# Replacements in a nanobody directed at a DUF126 domain-containing protein

The surface covered by the binder was a stretch of loops on a DUF126 domain-containing protein from Actinomycetota, where acidic and basic side chains lay among threonines and exposed backbone. The binder was a 120-residue nanobody, numbered here sequentially along its chain and not by an antibody scheme. None of these designs was made or assayed, so all structures and binding effects are computed predictions.

Target sequence: MRGRCLHAGTAVGRVLVLSEPLSLWGGADAATGVITDERHPQCGELLGGRIVVMPGSRGSSSSASVLAEMLRAGVGPAGLVVPRADPILVIGALVAEELYGRGIPIVELADVSELRQNTSVRVTAVGEHAVIEEEA

Starting nanobody: QVQLVESGGGLVQAGGSLRLSCAASGSVSSIRFAGWYRQAPGKQREVVATSRRDGSTDYADSVKGRFTISRDNDKNTVDLQMNNLKPEDTADYYCRALIRTRSGLILVYWGQGTQVTVSS

A model of the two together, with the target as the first chain:
Amino acid sequence: MRGRCLHAGTAVGRVLVLSEPLSLWGGADAATGVITDERHPQCGELLGGRIVVMPGSRGSSSSASVLAEMLRAGVGPAGLVVPRADPILVIGALVAEELYGRGIPIVELADVSELRQNTSVRVTAVGEHAVIEEEA
Amino acid sequence: QVQLVESGGGLVQAGGSLRLSCAASGSVSSIRFAGWYRQAPGKQREVVATSRRDGSTDYADSVKGRFTISRDNDKNTVDLQMNNLKPEDTADYYCRALIRTRSGLILVYWGQGTQVTVSS
């Protein structure tokens, strides 16, 4: 699968497809990486180490700080896949990279429906391009 | 630390009832999201019922009208009343809870499971 690089990096992880939008602000715990939004179908799932597919995104400036804090604490996603560019998520990854050396790849992929739940994938985001490949 | 312990499983005839109980013990400040899940032999674990702090609940279609989830926040328990049991309800039943610990962390815990067998 090919997409656009929004934040550079390489990661391997199991795909977590979010079935509904999630605001990291108020919906995830920065200290544990747990989805805490009790109305979300995946409440209690761990974001840590996953390639998280975010279905649609609304900017909340506070979500950038939550993402950066999860990455600092070692409990954040290994990578993010979004259907449209999300500058708040990119800022969060940038802050984590610049302050802690813990940035992650963020990829824009127009058709995320090809990513299957719990499949292990490698994400390579370099320059303006990204590739997502299944791992054995 | 925190542990979830299930009880109330066993052998029951079709049409019968069982009440499963899940007790959270240890460094528990509060139970947030909680639920009952089940896994039949050779199948994937599935959600049966969930309970939120605000008292709202959800059920799998296969158990609606027959199963009731309830919680007691003073006793830190989450119960599943199972009525009109069917052979296809035979499974290992697991409690899962999102718990705020006394140190302030929010973590998910699973119980070890309790077996329910429904005979025809």

Each candidate carried one replacement in the template, the best design up to that point, and was compared with it.

## Phe33→Ser

Predicted binding by the Phe33→Ser variant trailed that of the template. In the binder's CDR1, Phe33 had rested against target Glu38 and Cys43. Serine was probably too short to fill that space, and the candidate could not be placed reliably on the target.

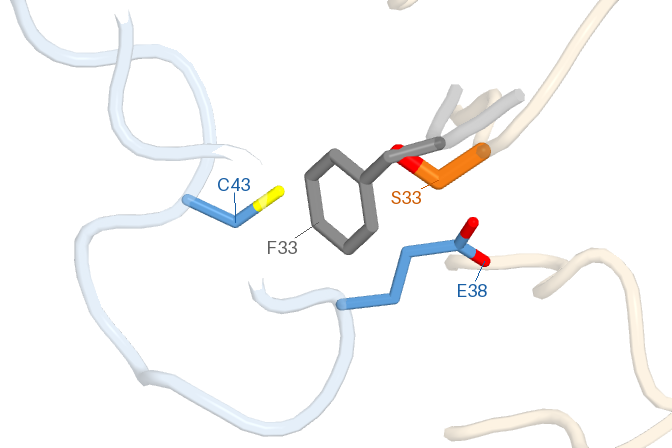
Phe33→Ser, with the old side chain in gray, the new one in orange, and target Glu38 and Cys43 in blue. The close-ups each come from a single predicted structure, whose polar contacts are dashed; the text follows the consensus of the predictions, so the two can differ.

## Asp54→Tyr

Asp54→Tyr was predicted to give a worse binder. Asp54, in CDR2, had formed a salt bridge with target Arg39. A bulky, neutral tyrosine could not supply that charge pairing, which may explain why no well-defined complex emerged.

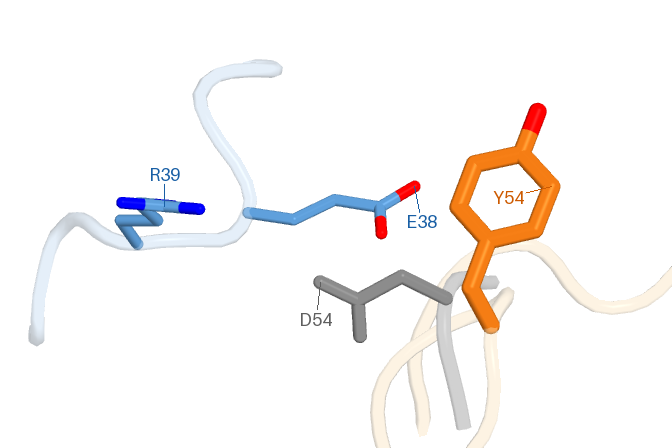
Asp54→Tyr beside target Glu38 and Arg39.

## Leu98→Phe

Due to Leu98→Phe, the modelled interaction was undermined. Leu98, in CDR3, had lain against target Thr36, whereas phenylalanine left the binding mode uncertain. Both side chains are hydrophobic, so the ring's size or shape was the likelier difficulty.

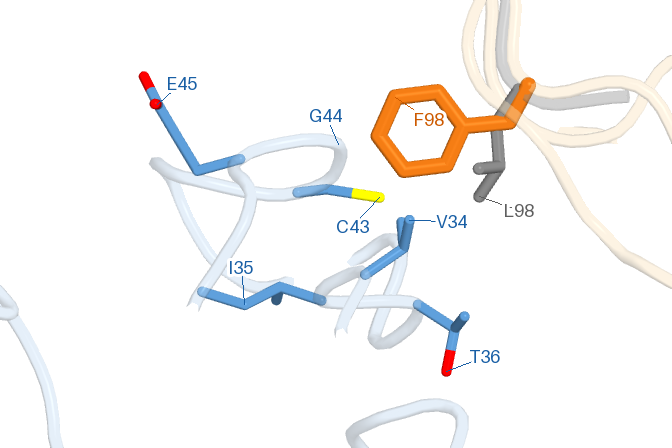
Leu98→Phe, overlaid on the template's pose, with target Val34 to Thr36 and Cys43 to Glu45.

## Arg96→Asp

The interface after Arg96→Asp was predicted to be less stable. From CDR3, Arg96 had hydrogen-bonded to the backbone of target Cys43 and Gly44. Aspartate, being short and negative, is ill suited to bonding with backbone carbonyls, a plausible reason why the candidate had no dependable placement.

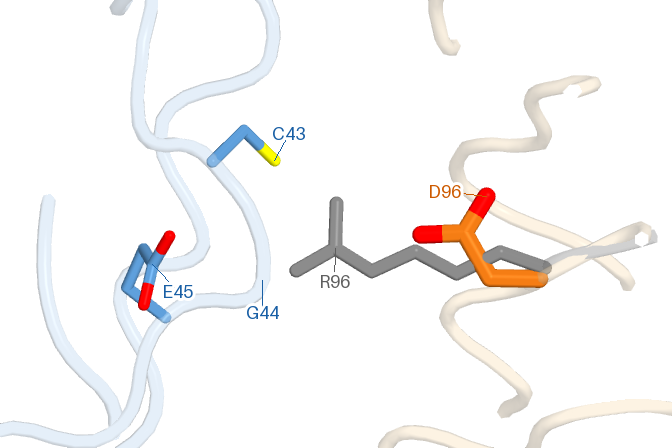
Arg96→Asp, overlaid on the template's pose, with target Cys43, Gly44 and Glu45.

## Leu107→Gly

The Leu107→Gly mutant was expected to bind less avidly than the template. Leu107, in CDR3, had covered target Thr32. Glycine removed that side chain and may also have loosened the loop, although the complex was too uncertain to show this.

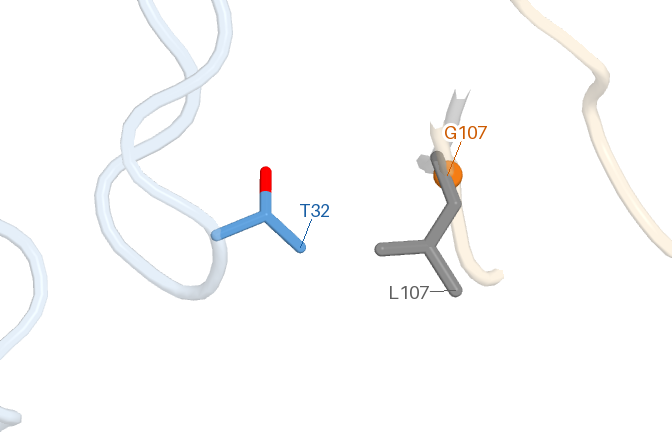
Leu107→Gly beside target Thr32.

## Arg52→Lys

Computed binding by the Arg52→Lys variant fell short of the template's. Arg52, in CDR2, had hydrogen-bonded to the backbone of target Glu38 and pressed against both that residue and target Arg39, despite the latter's like charge. Lysine kept the charge but gave no clear binding mode, suggesting that arginine's flat guanidinium group mattered.

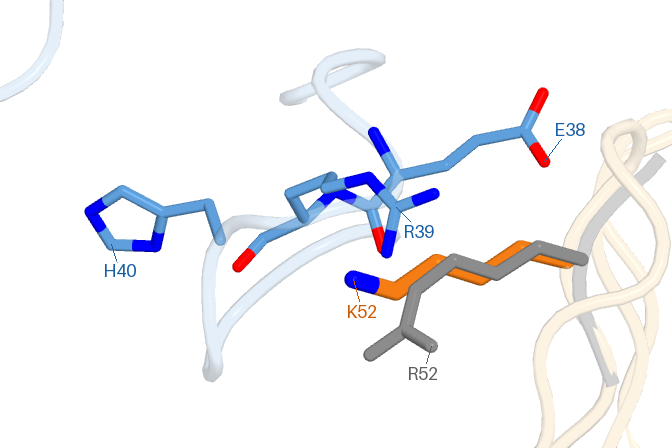
Arg52→Lys, overlaid on the template's pose, with target Glu38, Arg39 and His40.

## Phe33→Arg

Phe33→Arg was predicted to give a far better binder, and the candidate became the template. Arginine preserved the packing that phenylalanine had made with target Glu38 and Cys43. It added hydrogen bonds to the backbone of target Glu38 and His40, while its own backbone bonded to Glu38. Nearby, binder Ser56 gained a hydrogen bond to target Arg39. A long side chain tipped with hydrogen-bond donors appeared to suit this site, filling the space while satisfying the loop's exposed carbonyls.

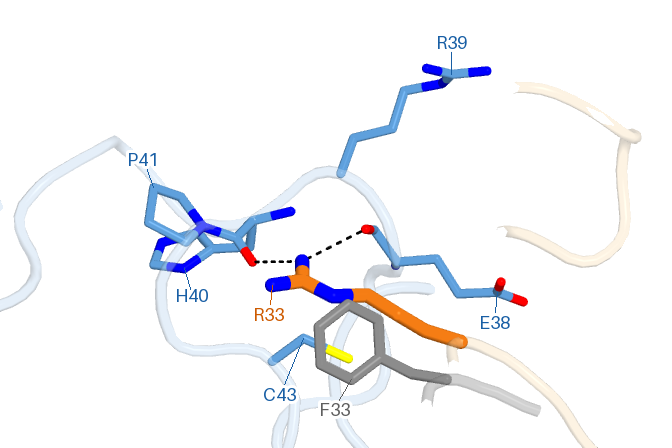
Phe33→Arg with target Glu38, Arg39, His40, Pro41 and Cys43.

## Arg32→Tyr

Arg32→Tyr weakened the modelled interaction. In CDR1, Arg32 had only grazed target Thr36 and Glu38, whereas tyrosine packed against Glu38. Binder Arg33 gained hydrogen bonds to the backbone of target Pro41 and Cys43, but binder Ser56 lost its bond to target Arg39. That loss, or the removal of a positive charge near the glutamate, may have outweighed the new contacts.

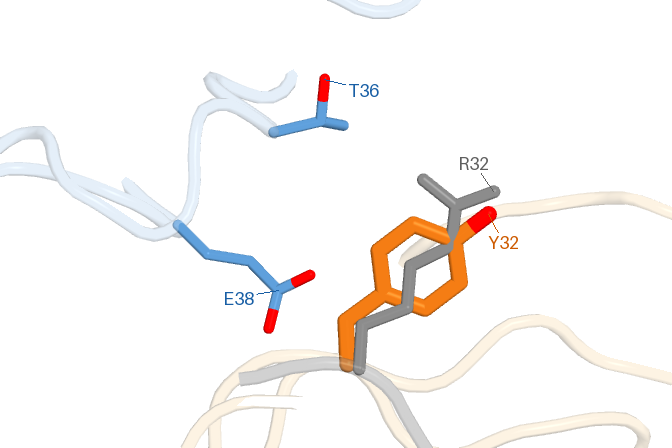
Arg32→Tyr beside target Thr36 and Glu38.

## Leu105→Ser

After Leu105→Ser, the interface was predicted to be more stable, and the replacement was carried forward. Leu105, in CDR3, had leaned on target Thr32, while serine merely brushed target Asp29, Ala31 and Thr32. New packing appeared elsewhere, between binder Leu98 and target Cys43 and between binder Ile106 and target Asp29. The small polar residue may have let CDR3 settle more favorably against the target.

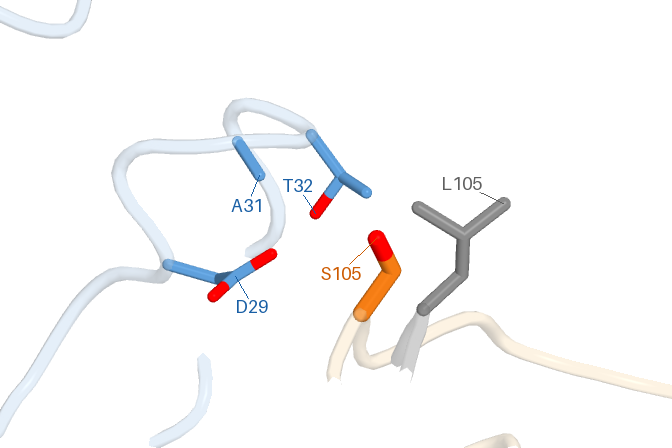
Leu105→Ser with target Asp29, Ala31 and Thr32.

## Ile106→His

The Ile106→His mutant was expected to bind more avidly than the template, and took its place. Ile106, in CDR3, had packed against target Asp29 and Thr36, with its backbone hydrogen-bonded to target Thr32. Histidine retained these contacts and bonded to Asp29 through both side chain and backbone, probably making a better partner for a carboxylate than a hydrocarbon had been. Binder Arg32 also gained a salt bridge with target Glu38, although binder Arg53 and Leu98 no longer packed against target Glu38 and Cys43, respectively.

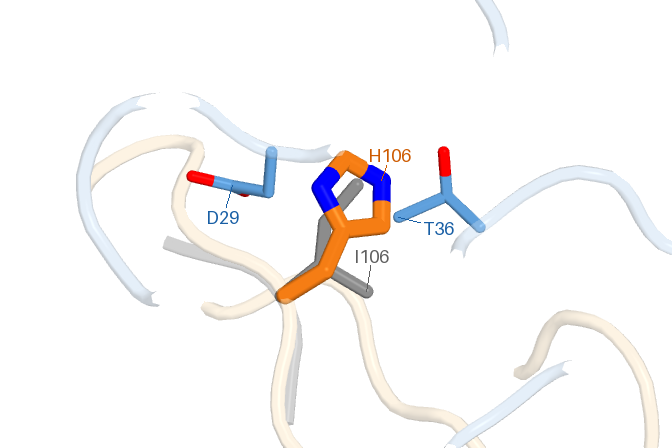
Ile106→His beside target Asp29 and Thr36.

## Arg53→Gly

Predicted binding by the Arg53→Gly variant resembled that of the template, which was retained. By this stage Arg53, in CDR2, engaged target Glu38 only through a hydrogen bond from its own backbone. Glycine made the same bond, so the side chain seemed dispensable in this setting.

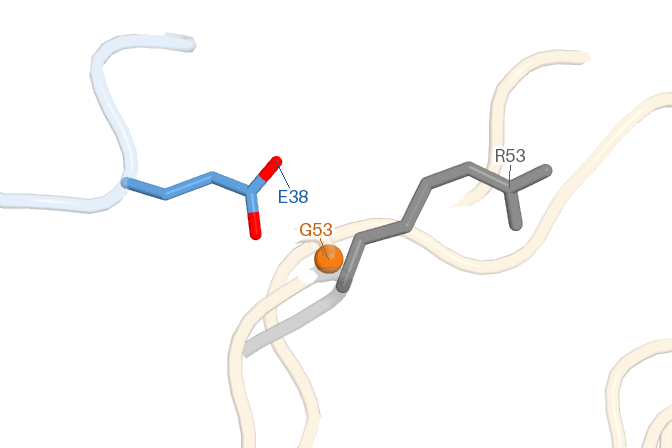
Arg53→Gly beside target Glu38.

## Arg33→Tyr

Arg33→Tyr was computed to give a poorer binder. Tyrosine still packed against target Glu38 and Cys43, and its backbone still bonded to Glu38. However, the hydrogen bonds to the backbone of target Glu38 and His40 disappeared, as did that between binder Ser56 and target Arg39. Together with the results for phenylalanine and serine, this suggested that bulk helped here, but that arginine's polar tip added something the rings lacked.

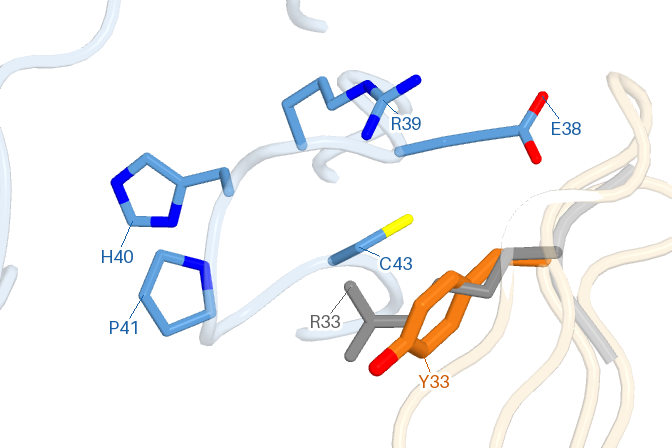
Arg33→Tyr with target Glu38, Arg39, His40, Pro41 and Cys43.

## Arg96→Pro

Due to Arg96→Pro, the predicted interaction was severely undermined. In this template, binder Arg96 had hydrogen-bonded to the backbone of target Cys43; with proline, no reliable complex was obtained. Like aspartate, proline offered no side-chain donor, and its ring may also have distorted the base of CDR3.

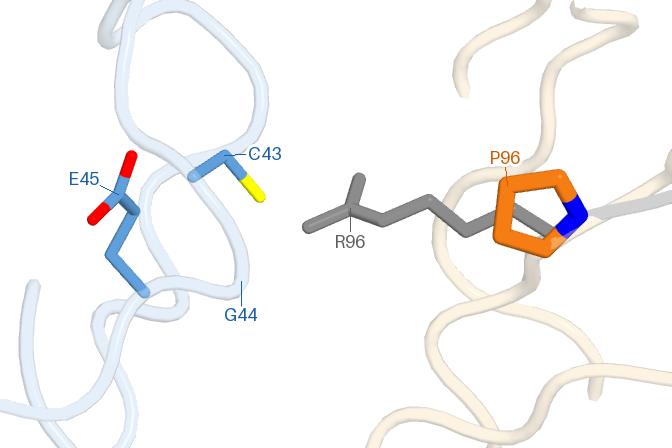
Arg96→Pro, overlaid on the template's pose, with target Cys43, Gly44 and Glu45.

## Leu98→Phe in the later template

The modelled interface after Leu98→Phe was far less stable than that of the current template. Binder Leu98 had still rested on target Thr36, and phenylalanine again left the nanobody's position unresolved. The intervening replacements had apparently not made room for an aromatic ring.

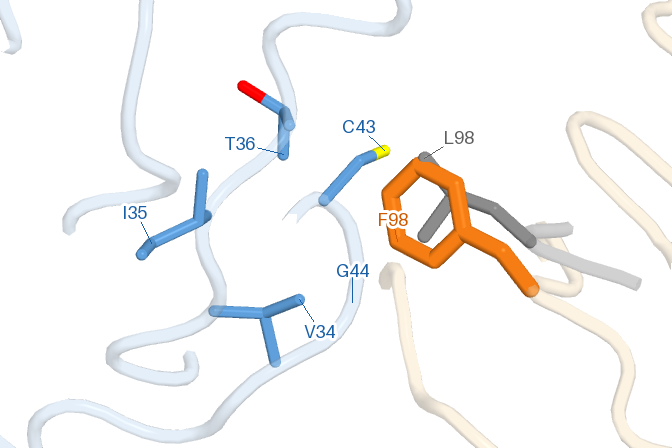
Leu98→Phe with target Val34, Ile35, Thr36, Cys43 and Gly44.

## His106→Asn

The His106→Asn mutant was expected to bind less avidly than the template. Asparagine nevertheless reproduced histidine's hydrogen bonds to target Asp29 and Thr32 and its packing against target Asp29 and Thr36. Binder Arg32 gained a bond to the backbone of target Thr36, and binder Arg53 regained packing and a salt bridge with target Glu38, while binder Arg52 lost its packing against target Arg39. These contacts did not readily explain the decline.

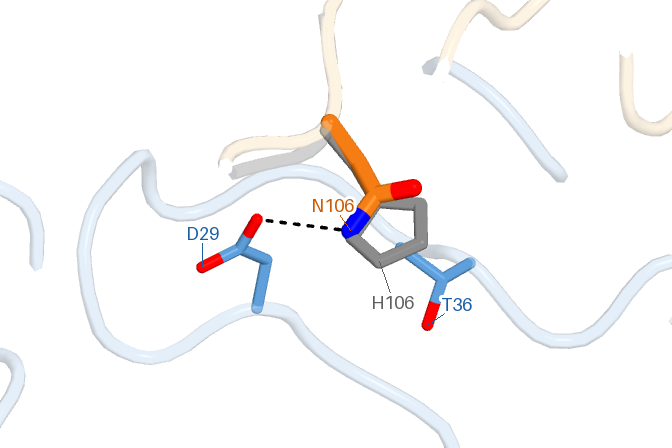
His106→Asn beside target Asp29 and Thr36.

## Val108→Glu

Predicted binding by the Val108→Glu variant lagged far behind that of the template. Val108, in CDR3, had sat against target Gly44, whereas the candidate had no convincing fit. Burying a carboxylate against a glycine, which offers no compensating charge, was probably costly.

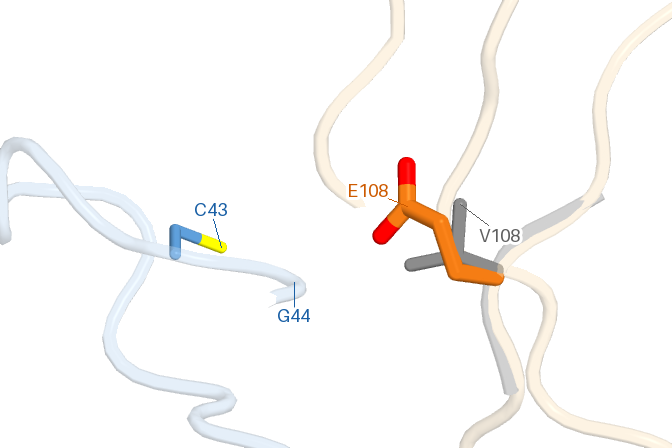
Val108→Glu, overlaid on the template's pose, with target Cys43 and Gly44.

## Phe33→Arg/Leu105→Ser/Ile106→His

The best design overall carried Phe33→Arg/Leu105→Ser/Ile106→His. It was predicted to bind far better than the starting nanobody, and its interface was modelled with confidence.

Final nanobody: QVQLVESGGGLVQAGGSLRLSCAASGSVSSIRRAGWYRQAPGKQREVVATSRRDGSTDYADSVKGRFTISRDNDKNTVDLQMNNLKPEDTADYYCRALIRTRSGSHLVYWGQGTQVTVSS

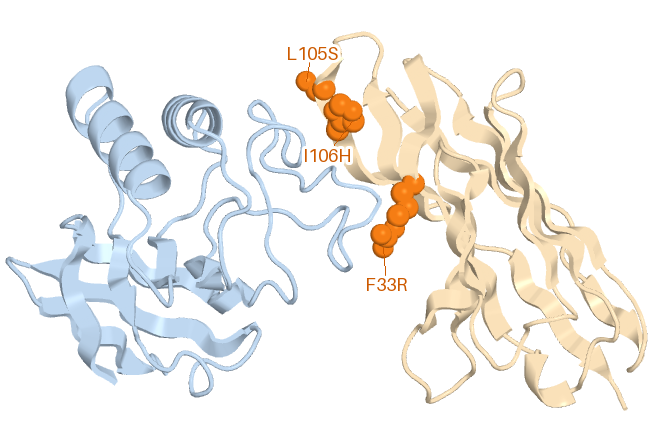
The whole final complex, with the target in pale blue, the binder in pale orange and the side chains that differ from the start as orange spheres.

The predictions favored a binder that met these loops with hydrogen-bond donors. Arginine was preferred at binder positions 33, 52 and 96, where it reached the target backbone at Glu38, His40 or Cys43. Complementary charges accompanied these bonds, with binder Arg32 facing target Glu38 and binder Asp54, assisted by Ser56, facing target Arg39. In CDR3, the predictions favored histidine at 106 against target Asp29, a small polar serine at 105, and aliphatic residues at 98, 107 and 108 against target Thr36, Thr32 and Gly44, respectively.

The same predictions argued against aromatic rings at binder positions 32, 33, 54 and 98, against very small residues at 33 and 107, and against aspartate or proline at 96 and glutamate at 108. Even the conservative choices of lysine at 52 and asparagine at 106 were disfavored, whereas position 53, which by then bound through its backbone, tolerated the loss of its side chain.